The target was a copper chaperone from Methylophilaceae: MTTYKVEKISCMGCVNAITRVLQQGDATARVDADLTSKLIHVEASLSVEEVQQRLERAGYPAVLQA

The starting design was an antibody Fv, with its heavy chain (HC) and light chain (LC) each numbered sequentially: VH: EVQLVESGGGLVQPGGSLRLSCAASGFTSDIYEMHWVRQAPGKGLEWVASIFVRVGYTYYADSVKGRFTISADTSKNTAYLQMNSLRAEDTAVYYCARNDYDSDSGYAILYWGQGTLVTVSS VL: DIQMTQSPSSLSASVGDRVTITCRASQSIGNNLAWYQQKPGKAPKLLIYSASSLQSGVPSRFSGSRSGTDFTLTISSLQPEDFATYYCQQDNDTPDGPITFGQGTKVEIK

Structure prediction before any mutation:
């Protein structure tokens, strides 16, 4: 599980879009989000680079968090 | 004010083709899906196809896979459904529909057109 | 494929009645369920999203709930304009396509 800051998330619709985009690369991908902190927690077999690339293409640039 | 307007429906023989268009106006989101949902006379709603427009991911119901193609032209704010090898069971009202992912309703389909009738008959 | 089994297929009710309609998903979909109202000759209208969230402009007599894979739409006091067909819809079946509708429930005047 890896955590990313996604400044553009503002509602559950954004979380749904992110999940759908990541599931294109890994059908078992799961995303939990905190809309207040704008953090997402991703459980997937995708690399950090692949997650970031897919999310940037979809309009949700993601910054890896420690 | 937002609007979806379908066109291109009509009468066609089995084995024929039609292209449906869905013109969108007044929308501001660039992260959205377009859908085609059909309803045979007196029957329920049946999802047909979807496109996640920004990245071009497409999805099809099994009943139309290989025969129908959904596409979008963002420069014209228009989605299309190319329907080939039409069958009598494709007879339905075809709704264009849309969800904006930067809305509270998310993937739920908030916006619907008025529908266009496709009749497949000898 | 996720199947949505909606029940009943039709019901008769009077103005003022409490009406409940259920959908069961064949596997877990979390809260990824919406409810739609459709009147004859009209496009569907979104009522409820995320299982229980009321869409803007929809009267508060409509509510949605979830228990596991069972989802319920409730109309607390049926009004004349509520006689329509209602559909549930899920949007989480990635391998086989993203959307499945229930078969619909027609709510008729008793």
């Amino acid at each position: 599980m890896t955590t990313y800051k996604v400044e553009k998330i503002s509602c559950m619709g954004c979380v749904n879009a992110i999940t759908r985009v990541l599931q294109q690369g890994d059908a078992t991908a799961r995303v939990d989000a905190d809309l207040t902190s704008k953090l997402i927690h991703v459980e997937a077999s995708l690399s950090v680079e692949e997650v970031q690339q897919r999310l940037e293409r979809a309009g949700y640039p993601a910054v890896l968090q420690a | 004010e937002v609007q979806l307007v379908e066109s291109g429906g009509g009468l066609v023989q089995p084995g024929g083709s039609l292209r449906l268009s869905c013109a969108a106006s007044g929308f501001t989101s660039d992260i959205y899906e377009m859908h085609w949902v059909r309803q045979a006379p007196g029957k329920g709603l049946e999802w047909v196809a979807s496109i996640f427009v920004r990245v071009g991911y497409t999805y099809y119901a099994d009943s139309v896979k290989g025969r129908f193609t959904i596409s979008a032209d963002t420069s014209k704010n228009t989605a299309y459904l190319q329907m080939n090898s039409l069958r009598a069971e494709d007879t339905a009202v075809y709704y264009c529909a849309r969800n904006d992912y930067d809305s509270d309703s998310g993937y739920a389909i908030l916006y619907w057109g008025q529908g266009t009738l496709v009749t497949v008959s000898s | 494929d996720i199947q949505m089994t909606q029940s009943p297929s039709s019901l008769s009710a009077s103005v003022g009645d409490r009406v409940t309609i259920t959908c069961r998903a064949s596997q877990s979909i979390g809260n990824n369920l919406a409810w739609y109202q459709q009147k004859p000759g009209k496009a569907p209208k979104l009522l409820i999203y995320s299982a229980s969230s009321l869409q803007s402009g929809v009267p508060s007599r409509f509510s949605g709930s979830r228990s596991g894979t069972d989802f319920t739409l409730t109309i607390s006091s049926l009004q004349p304009e509520d006689f329509a067909t209602y559909y549930c819809q899920q949007d989480n079946d990635t391998p086989d396509g993203p959307i499945t509708f229930g078969q619909g429930t027609k709510v008729e005047i008793k």

All structures and effects on binding described here were computed, not measured.

The first variant put serine in place of LC Thr94, a CDR-L3 residue that hydrogen-bonded to target Gln23. The substitution was computed to be unfavorable, and the complex could not be modelled with confidence. Serine retains the hydroxyl, so threonine's methyl group may have helped to orient it.

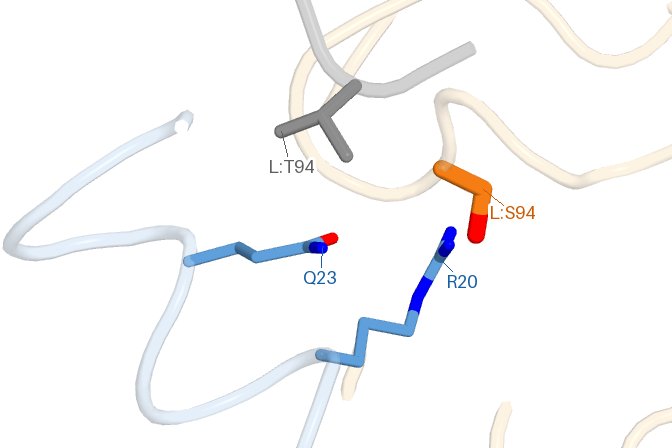
Serine (orange) in place of LC Thr94 (gray), with target Arg20 and Gln23 (blue). Dashes in these pictures mark polar contacts in a single prediction; the text follows the consensus of the predictions, so the two can differ.

In CDR-H3, alanine replaced HC Ser103 and glutamine replaced HC Asp104. Both original residues only grazed target Cys11 and Gly13. The calculation disfavored the pair and gave no reliable pose. Such light contacts explained little, though either side chain might have supported the loop's shape.

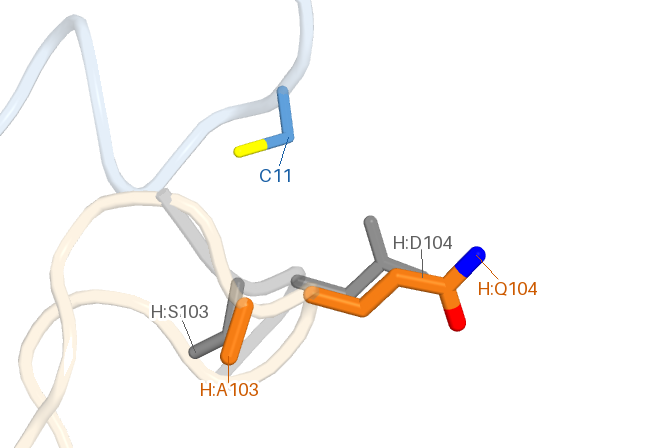
Alanine and glutamine in place of HC Ser103 and Asp104, with target Cys11.

Histidine was tried in place of HC Arg54 in CDR-H2, which hydrogen-bonded to the backbone of target Arg57 and lay against Ala58 and Gly59. The result was a predicted loss, with the binder's position uncertain. Histidine probably lacked the reach to make that backbone bond.

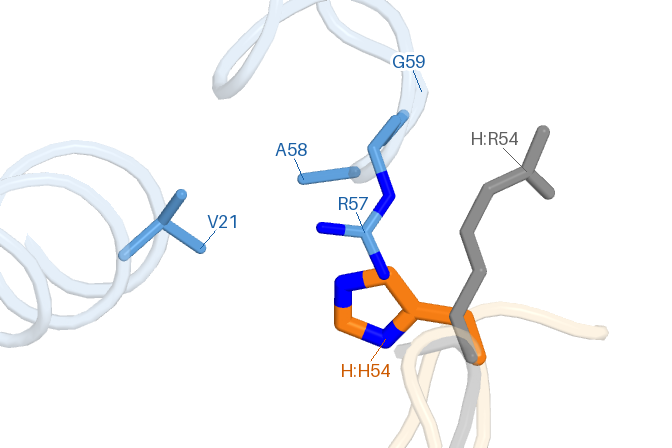
Histidine in place of HC Arg54, with target Val21, Arg57, Ala58 and Gly59.

Isoleucine next took the place of HC Phe52, whose CDR-H2 ring rested on target Ala17 and Val21. This was expected to reduce affinity, and no dependable arrangement emerged. Although hydrophobic, a branched side chain may cover this helical surface less well than a flat ring.

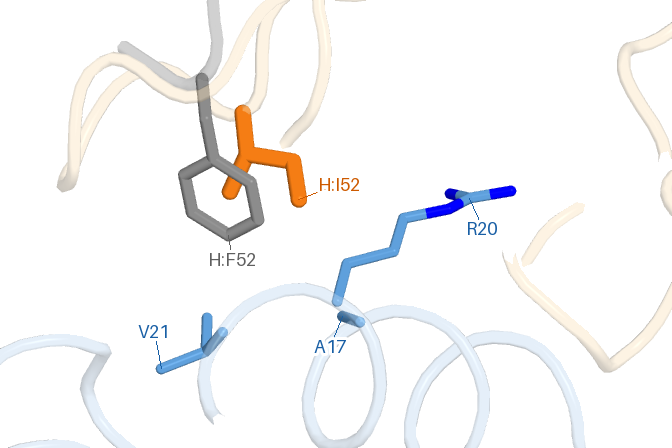
Isoleucine in place of HC Phe52, with target Ala17, Arg20 and Val21.

Another CDR-H2 variant had asparagine in place of HC Tyr57, which leaned on target Gln24. It was computed to be unfavorable, and its contacts were unresolved. The short amide presumably offered too little packing surface.

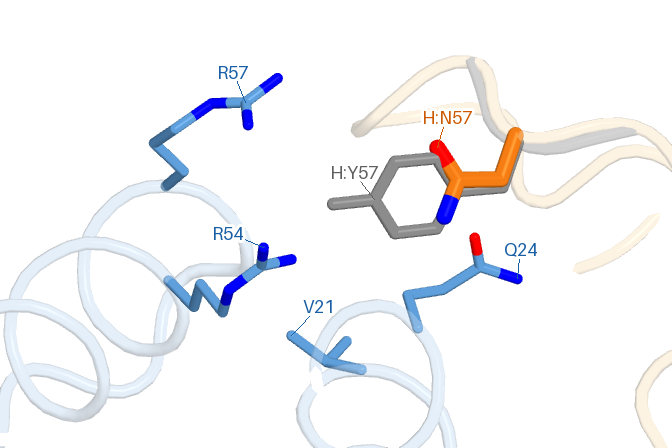
Asparagine in place of HC Tyr57, with target Val21, Gln24, Arg54 and Arg57.

Tyrosine in place of HC Ile31 was combined with lysine in place of HC Ser103. The isoleucine, in CDR-H1, packed against target Gly59 and Tyr60, while the serine brushed Cys11 and Gly13. A large predicted loss followed, without a trustworthy pose. Both replacements were bulkier, and either could have crowded the target's loops.

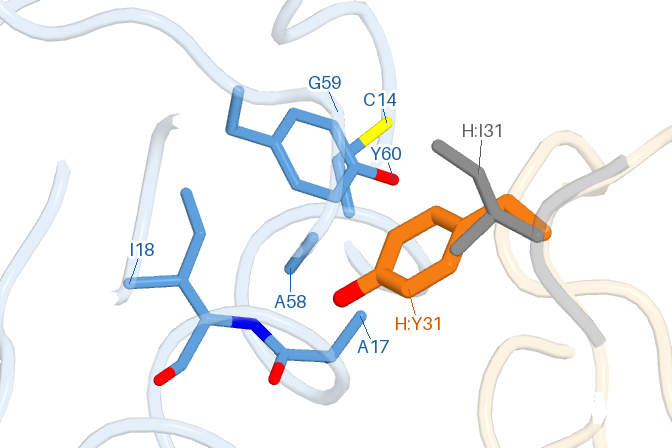
Tyrosine in place of HC Ile31, with target residues including Cys14, Gly59 and Tyr60.

In CDR-L3, asparagine was substituted for LC Pro98, which lay against target Arg20. The variant was disfavored by the calculation and could not be placed reliably. With the loop as it then stood, a polar amide may have been a poor substitute for that nonpolar contact.

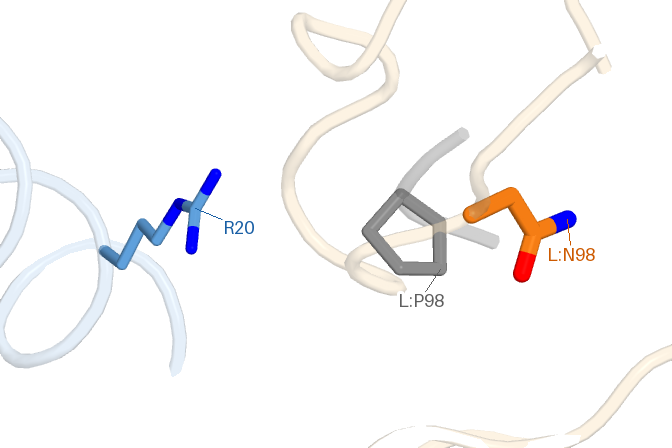
Asparagine in place of LC Pro98, with target Arg20.

Lysine was then placed at HC Tyr57, removing the ring that met target Gln24. Affinity was expected to fall, and the binding geometry was unclear. Lysine has length but no aromatic face, and its charge may have been unwelcome near target Arg54 and Arg57.

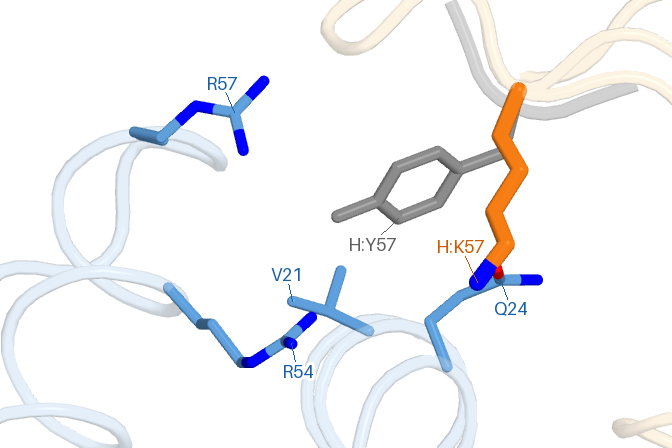
Lysine in place of HC Tyr57, with target Val21, Gln24, Arg54 and Arg57.

Leucine in place of LC Pro98 put a larger nonpolar group at the contact with target Arg20. This was a predicted loss, again with no settled pose. Hydrophobicity alone seemed insufficient, and the loop may have had little room for either leucine or asparagine.

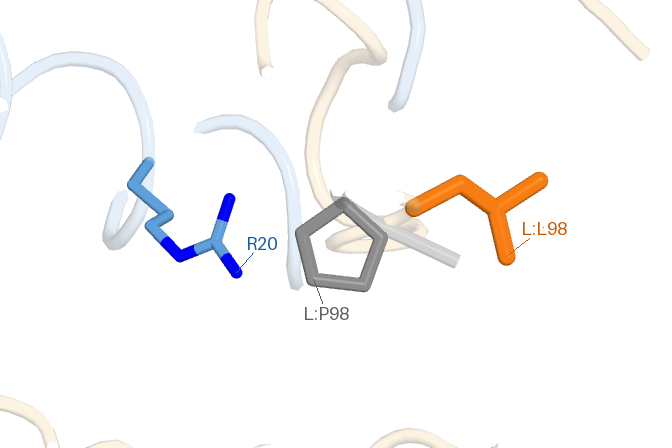
Leucine in place of LC Pro98, with target Arg20.

Tryptophan in place of HC Phe52 enlarged the ring lying over target Ala17 and Val21. The calculation disfavored it and left the interface poorly defined. Together with the isoleucine result, this suggested a site that selected for size and shape.

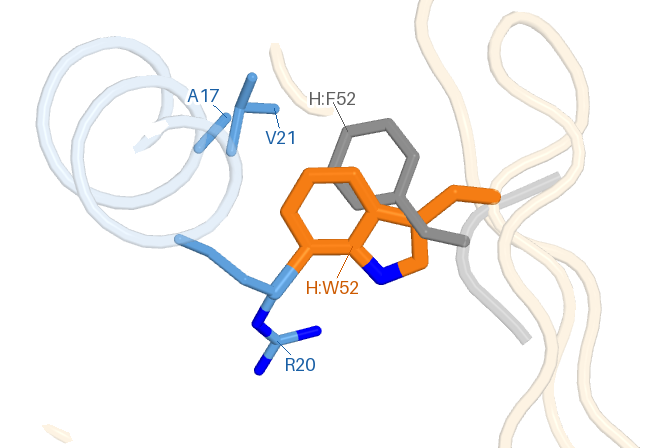
Tryptophan in place of HC Phe52, with target Ala17, Arg20 and Val21.

Two tyrosines were exchanged together: threonine replaced HC Tyr57, which contacted target Gln24, and lysine replaced HC Tyr107, which packed from CDR-H3 against target Asn16. The combination was computed to be unfavorable and yielded no credible pose. Lost aromatic packing was a plausible cause, but the two effects could not be separated.

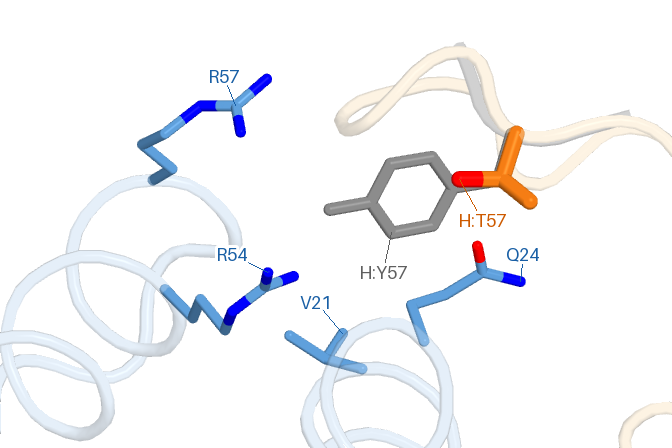
Threonine in place of HC Tyr57, with target Val21, Gln24, Arg54 and Arg57.

Asparagine was introduced in place of LC Asp93, a CDR-L3 residue with no consistent target contact. The predicted gain was large, and this variant became the working design. The new asparagine packed against target Arg20, as HC Phe52 now did too. LC Pro98 lost its contact with that arginine, and HC Tyr59 stopped packing against target Gln24 but kept its hydrogen bond. Arg20 already had two acidic partners, HC Glu33 and LC Asp91, so neutralizing another nearby carboxylate may have eased repulsion and let the loop settle closer.

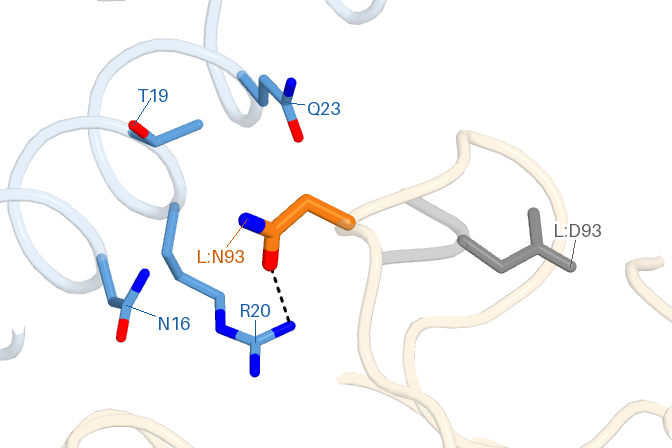
Asparagine in place of LC Asp93, with target Asn16, Thr19, Arg20 and Gln23.

On this background, aspartate replaced HC Glu33 and serine replaced LC Pro98. The CDR-H1 glutamate packed against target Arg20 and formed a salt bridge with it, whereas the proline was now free of the target. The pair was expected to reduce affinity sharply. The binder adopted a different pose, with the aspartate paired to target Arg57 and the serine making no lasting contact. Aspartate is one methylene shorter and may have failed to reach Arg20, although the serine could also have contributed.

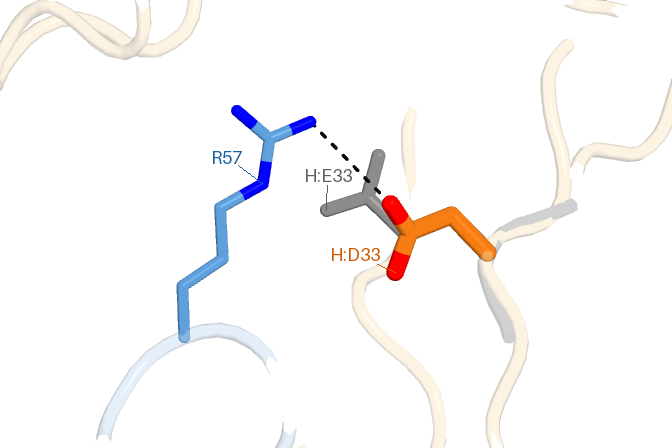
Aspartate in place of HC Glu33, with target Arg57.

The next variant carried aspartate in place of HC Gly106, which lightly touched target Gly13 and Asn16 from CDR-H3. It was computed to be unfavorable. The aspartate found no stable partner, although HC Ile31 picked up packing against target Gly59. An unpaired charge, or the loss of glycine's backbone freedom, may have been responsible.

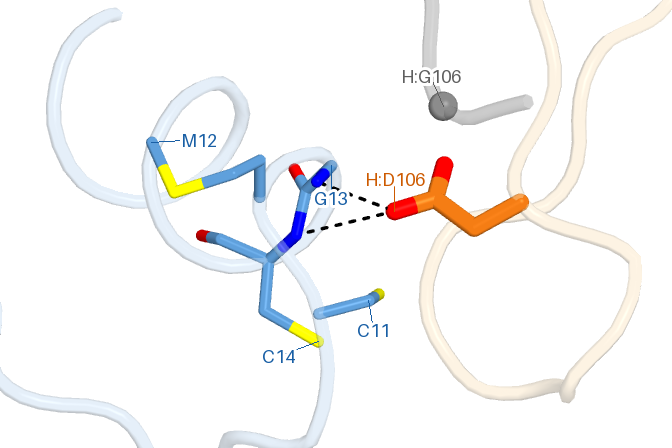
Aspartate in place of HC Gly106, with target Cys11, Met12, Gly13 and Cys14.

Lysine in place of HC Tyr59 was paired with valine in place of LC Pro95. The CDR-H2 tyrosine lay along target Arg20 and hydrogen-bonded to Gln24, and the CDR-L3 proline touched target Ala27. The calculation strongly disfavored the variant, leaving its pose undetermined. A positive charge beside Arg20 was a likely liability, but the valine's share was unknown.

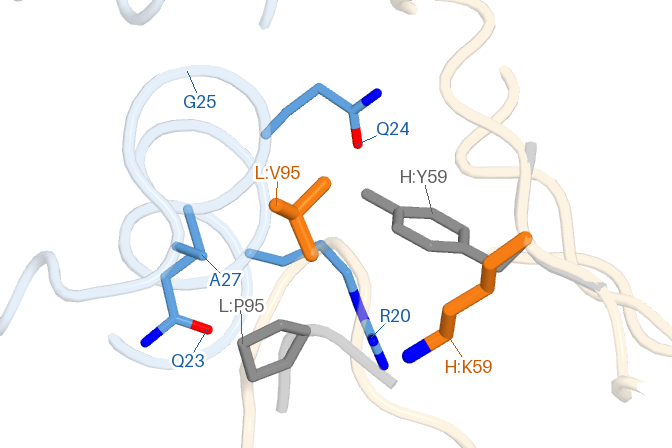
Lysine in place of HC Tyr59 and valine in place of LC Pro95, with target residues including Arg20, Gln24 and Ala27.

Within CDR-L3, tyrosine replaced LC Asn93, which packed against target Arg20, and serine replaced LC Pro95, which met target Ala27. This gave a predicted loss. The tyrosine kept the Arg20 contact, but the serine only skimmed target Gln23. The missing Ala27 contact or the larger ring could have accounted for the result.

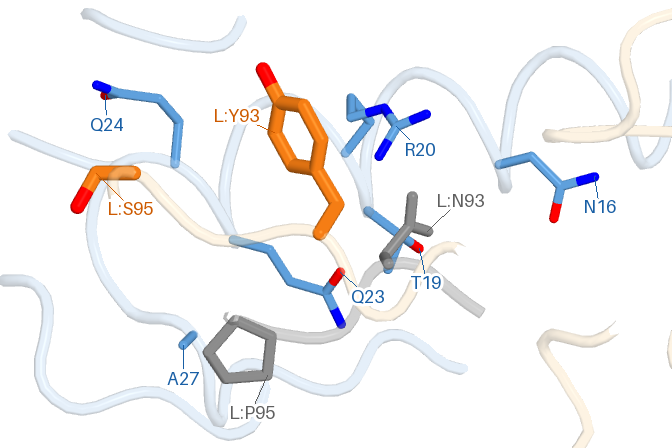
Tyrosine and serine in place of LC Asn93 and Pro95, with target residues including Arg20, Gln23 and Ala27.

Alanine was put in place of LC Asp91, which formed a salt bridge with target Arg20, along with glycine in place of LC Pro98, which had no regular target contact. The pair was favored by the calculation and, with LC Asn93 retained, became the working design. Neither new residue engaged the target steadily. Instead, backbone hydrogen bonds appeared from LC Gly97 to target Arg20 and from HC Tyr107 to target Asn16, while HC Glu33 and LC Asn93 ceased packing against Arg20. A smaller, more flexible CDR-L3 may have permitted bonds that outweighed the lost salt bridge, though neither substitution could be credited alone.

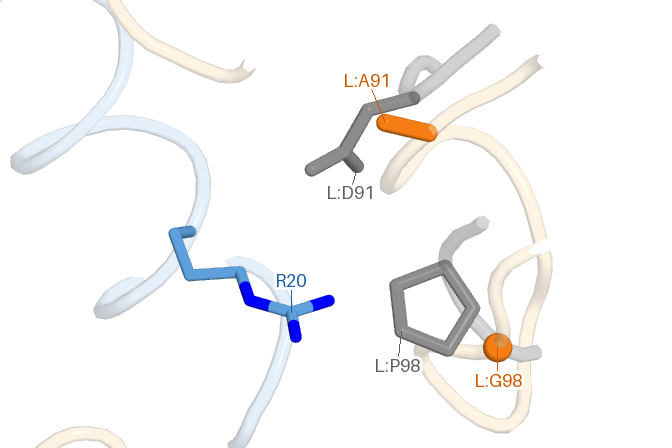
Alanine and glycine in place of LC Asp91 and Pro98, with target Arg20.

Threonine in place of HC Phe52 was tested with arginine in place of HC Tyr101. The phenylalanine covered target Ala17, Arg20 and Val21. The CDR-H3 tyrosine packed against target Gly13, Asn16 and Ala17 and shared a backbone-to-backbone hydrogen bond with Cys14. The variant was computed to be markedly unfavorable and had no well-defined pose. Removing both rings probably stripped much of the packing from this helix.

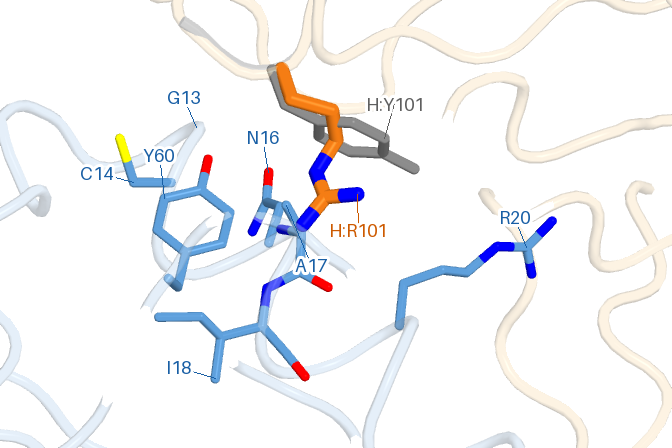
Arginine in place of HC Tyr101, with target residues including Gly13, Cys14, Asn16 and Ala17.

The best design overall carried three CDR-L3 substitutions: alanine in place of LC Asp91, asparagine in place of LC Asp93 and glycine in place of LC Pro98. Its interface was modelled with confidence, and it showed a large predicted gain over the start.

Its sequence was: VH: EVQLVESGGGLVQPGGSLRLSCAASGFTSDIYEMHWVRQAPGKGLEWVASIFVRVGYTYYADSVKGRFTISADTSKNTAYLQMNSLRAEDTAVYYCARNDYDSDSGYAILYWGQGTLVTVSS VL: DIQMTQSPSSLSASVGDRVTITCRASQSIGNNLAWYQQKPGKAPKLLIYSASSLQSGVPSRFSGSRSGTDFTLTISSLQPEDFATYYCQQANNTPDGGITFGQGTKVEIK

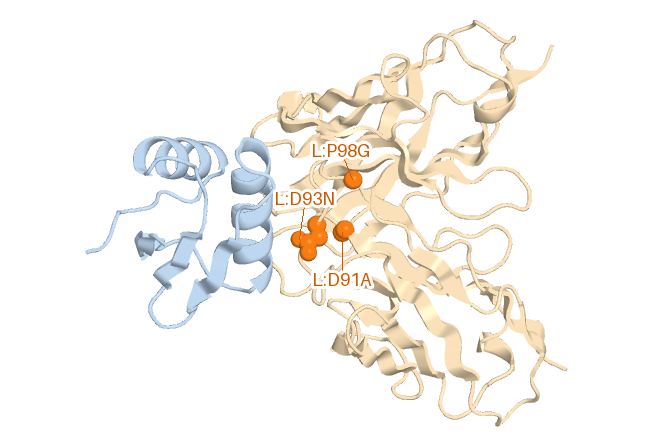
The final complex, with the target pale blue, the binder pale orange and side chains that differ from the start as orange spheres.

The predictions favored an interface centered on target Arg20, with one salt bridge from HC Glu33, packing from HC Phe52, HC Tyr59 and LC Asn92, and a hydrogen bond from the backbone of LC Gly97. In the neighboring CDR-L3 they preferred less negative charge: asparagine at LC 93, and alanine at LC 91 together with glycine at LC 98. The helical face from target Gly13 to Gln24 suited aromatic side chains, with phenylalanine at HC 52 and tyrosines at HC 57, 59, 101 and 107, although the last three were changed only in pairs. The long HC Arg54 suited the backbone of target Arg57 and Ala58, and HC Ile31 lay against target Tyr60.

The calculations argued against other ring sizes or nonaromatic residues at HC 52, nonaromatic residues at HC 57, histidine at HC 54, serine at LC 94 and aspartate at HC 106. Paired substitutions also cautioned against shortening HC Glu33, replacing LC Pro95, altering HC Ser103 and Asp104, or trading interface tyrosines for positive charges.